# Tuning a minibinder against a Fido domain protein

The target was a Fido domain-containing protein, or possibly one domain of it.

Target sequence: MNGILGEPDGATPLDPDELEGLKFDHITTRGELDELEQANIQAGLLWLGRRRKTDILTDDFLRELHRRLFGDVWGWAGTYRLREKNIGIDPMMIGVSIRHLLGDAKFWVENTTYPPLEAAARFHHRLVQIHPFANGNGRHARIAADTYLTECFEHAPIDWENGADLTNNNERRDAYIAALRAADGHDYDPLLEFVGCGDCNNDNG

The site ran along a helical face of the target, from acidic E32 and E35, past nonpolar L36, A39, A43 and L46, to basic R50. Beside it lay the target's D72 and V73 and a loop carrying F24, D25 and H26. The binder was a helical miniprotein of 74 residues.

Starting sequence: SDEEEEQMIRRMFAAMERKEAELKAKGASREQRREILLFFRRQLIKLMAAIYGLSKAEQEEIYREAKAKVLAEQ

Computed backbone of the complex, before any changes:
């Protein structure tokens, strides 16, 4: 085994379109990139846990989080994308859509609209669906949802990986992708099961 | 906890050492290896800053010293 980043998957060459903004000239494979990103993410997660607590349901927090996770690797970290992608919404609508999501997330806390895990799963899914950054959206959205749980609901974070690596092919990753696809069609039940919300399906929330 | 924080630092050091060895084995140039070492040093400094409350000035001083050492060792 060549490490936690999965050396066989790591030999995949990077797509030239993915290289825009990369701060290192010699990084040419997925595994090389993943190792640098994981190191940056680790530092960002420690910052997140130690930071002076502020309102996390803000545009500024979402952007700063992304910058802290990826900013030593990518020049575009913390900046919403301006280019169309195969996934995600029209870039011109990202700012408005984030504002609406943050308003909804705040409403859900204030009004106990959903159980905490369901609120976090819905927040996560909508962030992924918006896809606001050039890359790193999945990891950013998972961390943002955990922060929403811990700081707005005083609930434990989600065990997203459950012993598996979501960046490499495996059954856990397949379940996650399938759950997001179902949520795109307004069926949140698979995602709620994925995050461990055993009672979410029985509530009107 | 102090143990979890020590583990984070140890794992980051191990990742840095493993990556440098891999790059050396693949024939990466000395300059390419330096670039990666300095990237990992930056991550380590960020961990230390969060754990020990280092100012930005302290972080840059530590980084400057690490950079000088990395450049001198080649």
């Amino acid at each position: 085994m060549n490490g936690i980043l999965g050396e066989p998957d790591g030999a995949t060459p990077l797509d030239p379109d993915e290289l825009e903004g990369l701060k290192f000239d010699h990084i040419t494979t997925r595994g090389e990139l993943d190792e640098l990103e994981q190191a940056n993410i680790q530092a960002g997660l420690l910052w997140l846990g130690r930071r002076r607590k502020t309102d996390i349901l803000t545009d500024d927090f979402l952007r700063e989080l992304h910058r802290r996770l990826f900013g030593d690797v990518w020049g575009w970290a913390g900046t919403y994308r301006l280019r169309e992608k195969n996934i995600g919404i029209d870039p011109m609508m990202i700012g408005v859509s984030i504002r609406h999501l943050l308003g909804d997330a705040k409403f859900w806390v204030e009004n106990t609209t959903y159980p905490p895990l369901e609120a976090a799963a819905r927040f996560h899914h909508r962030l992924v669906q918006i896809h606001p950054f050039a890359n790193g959206n999945g990891r950013h959205a998972r961390i943002a949802a955990d922060t929403y749980l811990t700081e707005c609901f005083e609930h434990a974070p989600i065990d997203w990986e459950n012993g598996a690596d979501l960046t490499n092919n495996n059954e856990r990753r397949d379940a996650y992708i399938a759950a997001l696809r179902a949520a795109d069609g307004h069926d949140y039940d698979p995602l709620l099961e994925f995050v461990g919300c055993g009672d979410c399906n029985n509530d009107n929330g | 906890s102090d143990e979890e924080e020590e583990q984070m630092i140890r794992r980051m050091f191990a990742a840095m050492e493993r990556k440098e060895a891999e790059l050396k084995a693949k024939g990466a140039s000395r300059e390419q290896r330096r670039e990666i070492l300095l990237f990992f040093r930056r991550q380590l400094i960020k961990l230390m800053a969060a754990i020990y409350g280092l100012s930005k000035a302290e972080q840059e001083e530590i980084y400057r010293e690490a950079k000088a050492k990395v450049l001198a060792e080649q």

All structures and binding outcomes here were computed predictions, and none was checked by experiment. Each mutant was made from the best design so far, the baseline, and compared with it. The first baseline was the starting design, which could not be placed on the target with confidence.

## Helices 1 and 2 along the site

Q32T/A50Q left predicted affinity about the same. On binder helix 2, T32 rested against target H26, while Q50 met target L46 and W47 and made a backbone hydrogen bond with R50. These contacts brought no clear gain, so the pair was not kept.

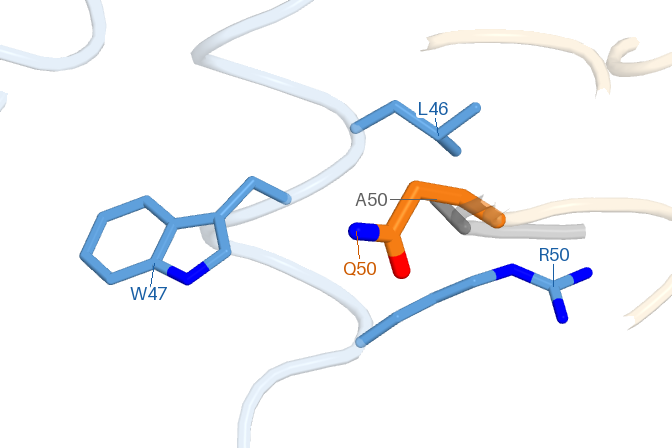
A50Q, with the old side chain in gray, the new one in orange, and target L46, W47 and R50 in blue. The close-ups each come from a single predicted structure, whose polar contacts are dashed; the text goes by what most predictions agree on, which may be fewer bonds.

With M12V, in helix 1, computed binding went down. Neither version had a reliable placement, so contacts could not explain the drop. Valine is shorter than methionine and less suited to a helix, and either difference may have mattered.

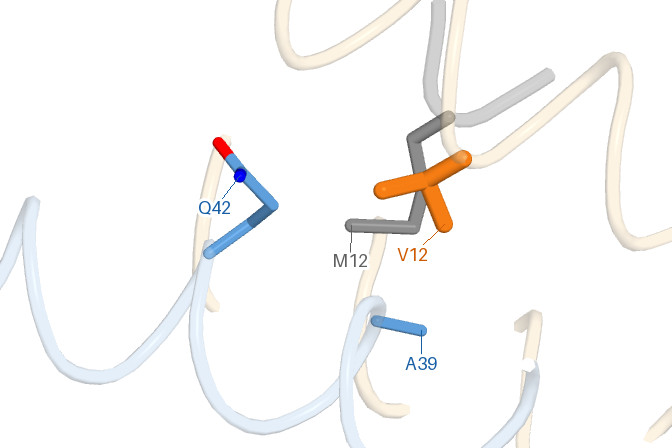
M12V beside target A39 and Q42.

K19E, also in helix 1, made little difference to predicted affinity. The new glutamate lay against target E32 and close to the like charge of target E35, an awkward setting for an acid. It was not kept.

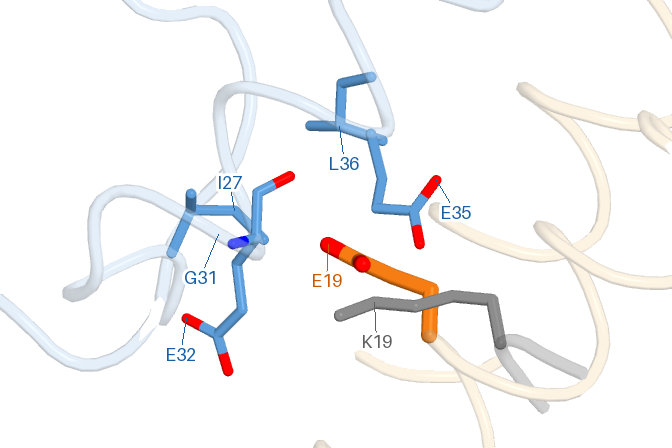
K19E with target E32, E35 and L36.

Computed binding held level with E35R, in binder helix 2. This charge reversal still gave no dependable placement, and the starting design remained the baseline.

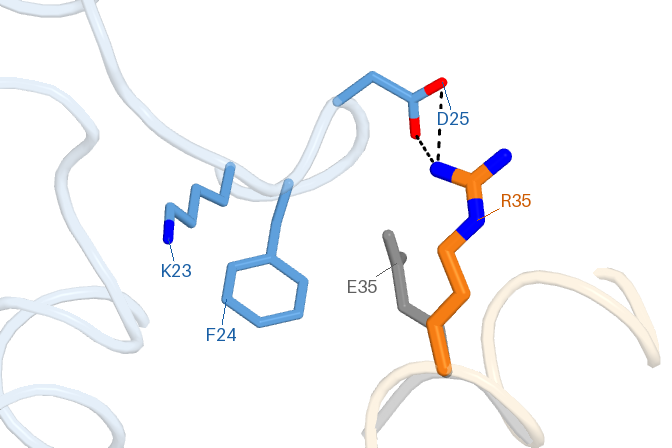
E35R near target K23, F24 and D25.

## Around target L46 and R50

Predicted affinity rose with E5D. The binder now had a defined placement, in which D5, near the start of helix 1, formed a salt bridge with target R50. Aspartate carries glutamate's charge on a shorter, less flexible arm, which may have suited that pairing. E5D joined the baseline.

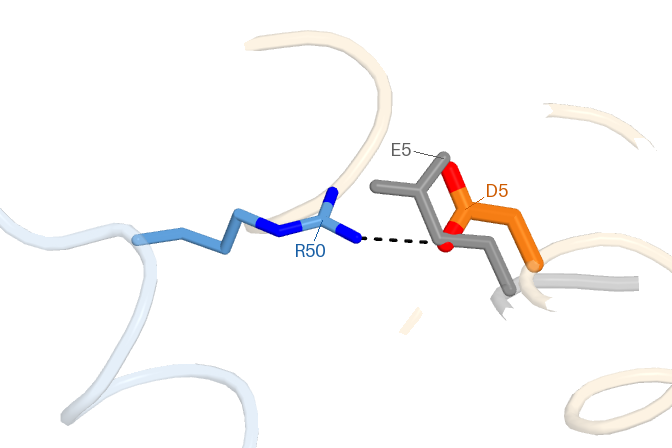
E5D and target R50.

L47M, in helix 2, sent computed binding up sharply. Both side chains packed against target A43 and L46, and binder K46 lost its contact with target A43, so no new partner explained the gain. Unbranched, flexible methionine may simply have fitted this nonpolar patch better. The mutation was carried forward.

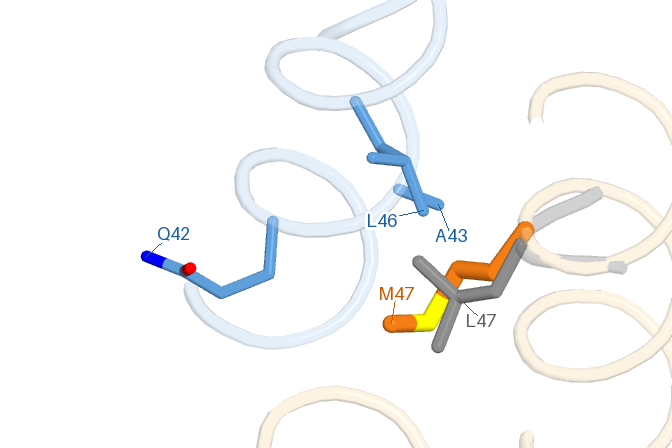
L47M with target Q42, A43 and L46.

## Facing target E35 and D72

E22H raised predicted affinity. The old glutamate on helix 1 had sat close to target E35, whereas the histidine made no lasting contact with the target. Relief of charge repulsion was the likely benefit, even though binder Q43 stopped packing against target N40. The baseline became E5D/E22H/L47M.

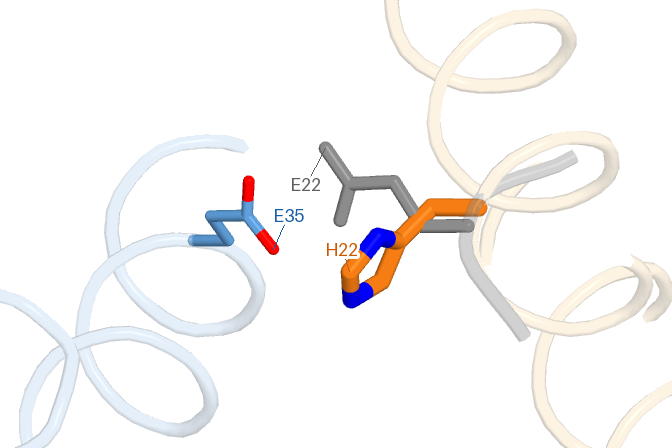
E22H and target E35.

Computed binding went down with K46H, in helix 2. The lysine's salt bridge to target D72 became a hydrogen bond, probably a poorer match because histidine is mostly uncharged. Elsewhere, binder K26 lost a salt bridge to target E32, and binder D5 and I51 lost packing contacts while K19 and Q43 gained them. The lysine stayed.

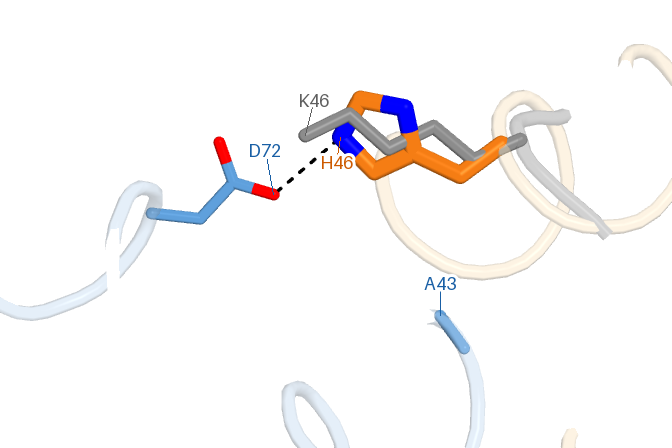
K46H beside target A43 and D72.

## The H26 loop and the patch at A39

With Q32E, predicted affinity fell steeply. Glutamate leaned on target H26 just as glutamine had, so the local contact did not explain the fall. The losses lay elsewhere: binder I36 left target F24, binder D5 left target L46, and binder D2 lost its salt bridge to target R50.

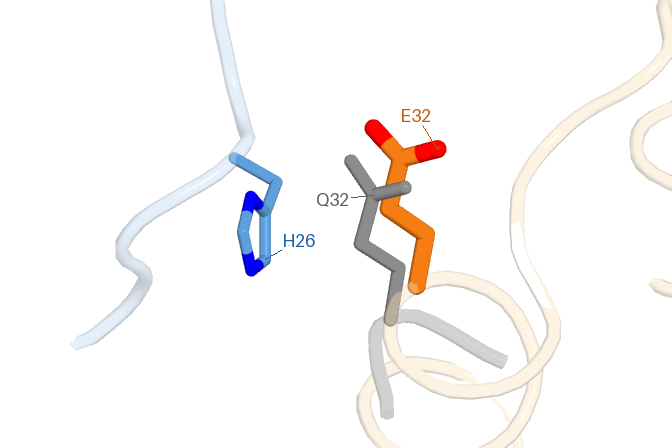
Q32E and target H26.

F40V brought computed binding down. The phenylalanine on helix 2 had covered target A39, but the smaller valine kept no stable contact, presumably for lack of reach. Binder E31 and E35 picked up contacts with target H26, while binder D2, D5 and M12 lost theirs with target R50, L46 and A39, respectively.

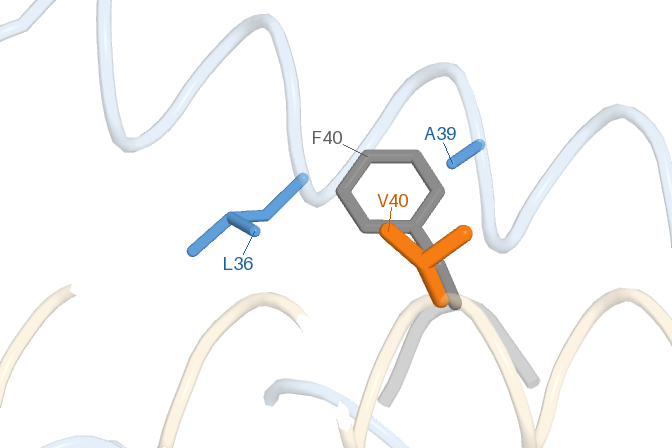
F40V with target L36 and A39.

F40Y lowered predicted affinity too. Tyrosine still reached target A39, but the same D2 and D5 contacts disappeared, along with a hydrogen bond from binder Q43 to target N40. Together, the two mutants suggested that this position needed both bulk and a nonpolar tip. F40 was retained.

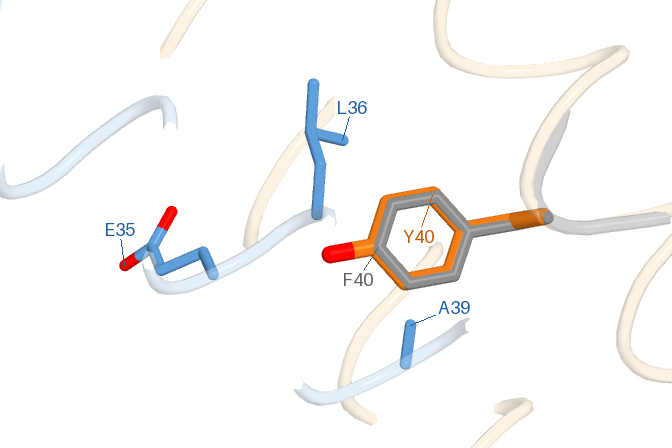
F40Y with target E35, L36 and A39.

## Helix 1 at target E32 and E35

Computed binding went up with K19S/M48K. Binder K19 had formed a salt bridge with target E35, whereas serine only grazed target L5 and E35. Neighboring binder R18 took over that bridge, and binder H22 gained packing against target L5 and a hydrogen bond to target E32. At the far end, binder D2 and I51 lost contacts with target R50, as did D5 with target L46.

Binder position 48, in helix 2, had no persistent target contact before or after. The small serine may have made room for its neighbors, but neither mutation was tested alone, so the credit belonged to the pair. Both entered the baseline.

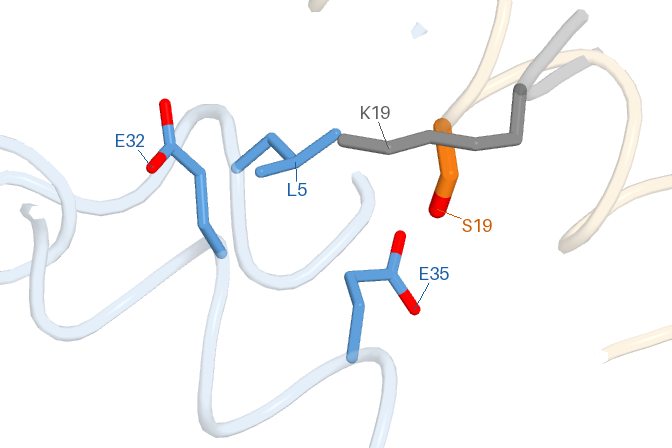
K19S with target L5, E32 and E35.

## Helix 2 at target D25 and H26

Q32E/R64Q left predicted affinity essentially unchanged. In this baseline, binder Q32 both packed against target H26 and made a backbone hydrogen bond to it, and glutamate preserved both. Position 64, on helix 3, stayed clear of the target. A like-charge approach between binder E35 and target D25 disappeared without evident benefit, and the pair was not kept.

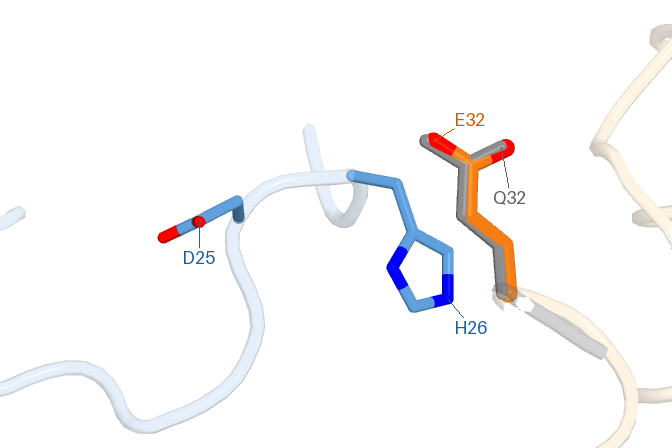
Q32E, from Q32E/R64Q, with target D25 and H26.

For Q32E/K56A, computed binding was again about level. The contacts with target H26 survived, and position 56 on helix 3 engaged the target in neither form. Binder E35 no longer sat close to target D25, but binder Q43 lost its hydrogen bond to target N40. The baseline stood.

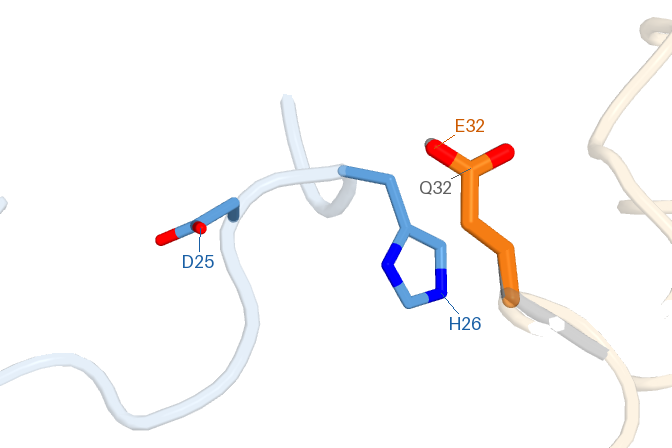
Q32E, from Q32E/K56A, with target D25 and H26.

Predicted affinity fell with Q32L. Leucine still touched target H26, but the backbone hydrogen bond was gone. On helix 1, binder H22, L23 and K26 also lost packing against target L5, H26 and E32, respectively. A polar side chain here may have helped seat this end of the binder.

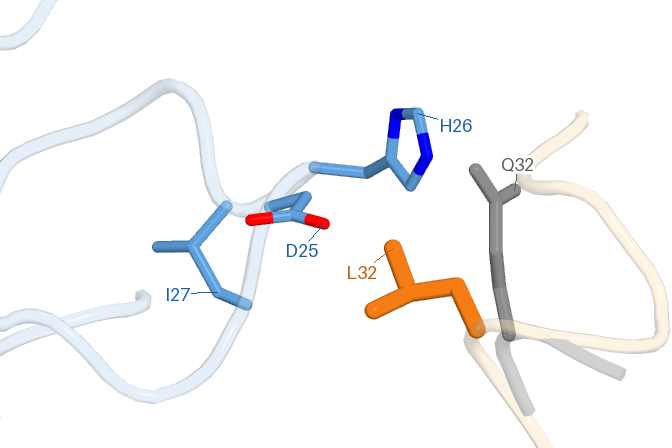
Q32L beside target D25, H26 and I27.

Q32E alone kept computed binding about where it was. Both interactions with target H26 remained, while the binder's E35 moved off target D25 and its Q43 lost the hydrogen bond to target N40. The mutation was not adopted. Since it had been very costly on an earlier baseline, its effect apparently depended on the rest of the binder, which now carried K19S/M48K.

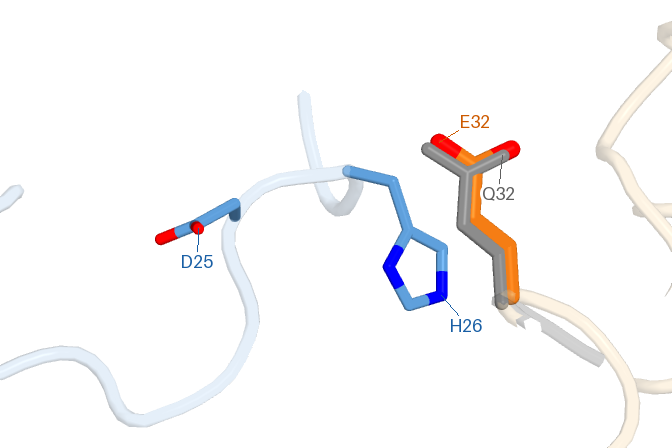
Q32E on its own, with target D25 and H26.

## The whole interface

The best design was E5D/K19S/E22H/L47M/M48K. Its predicted affinity was far above that of the start, and its interface was modelled with confidence.

Final sequence: SDEEDEQMIRRMFAAMERSEAHLKAKGASREQRREILLFFRRQLIKMKAAIYGLSKAEQEEIYREAKAKVLAEQ

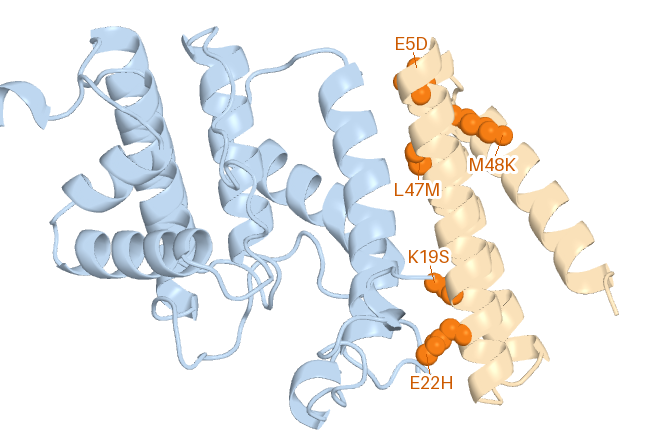
The final complex, with the target in pale blue, the binder in pale orange and the side chains that differ from the start as orange spheres.

The predictions favored a nonpolar center. Binder I36, F39 and F40 together covered target F24, L36 and A39, helped by M12, while binder M8, M47, A50 and I51 gathered around target L46. Methionine was strongly preferred to leucine at 47, and phenylalanine beat both valine and tyrosine at 40. Several other central positions were never varied, so their roles rested on modelled contacts alone.

Around that center, the predictions favored complementary charges and hydrogen bonds. Binder D5 paired with target R50, and binder R18, K26 and K46 paired with target E35, E32 and D72, respectively. Binder H22 hydrogen-bonded to target E32, Q43 to target N40 and D72, and Q32 to target H26. Serine at 19 was favored in combination with lysine at 48.

In the binder, the predictions argued against an acid at 22, valine at 12, histidine in place of the lysine at 46, and leucine at 32. Glutamate at 32 was neutral at best, which left glutamine as the safer choice beside the target's loop.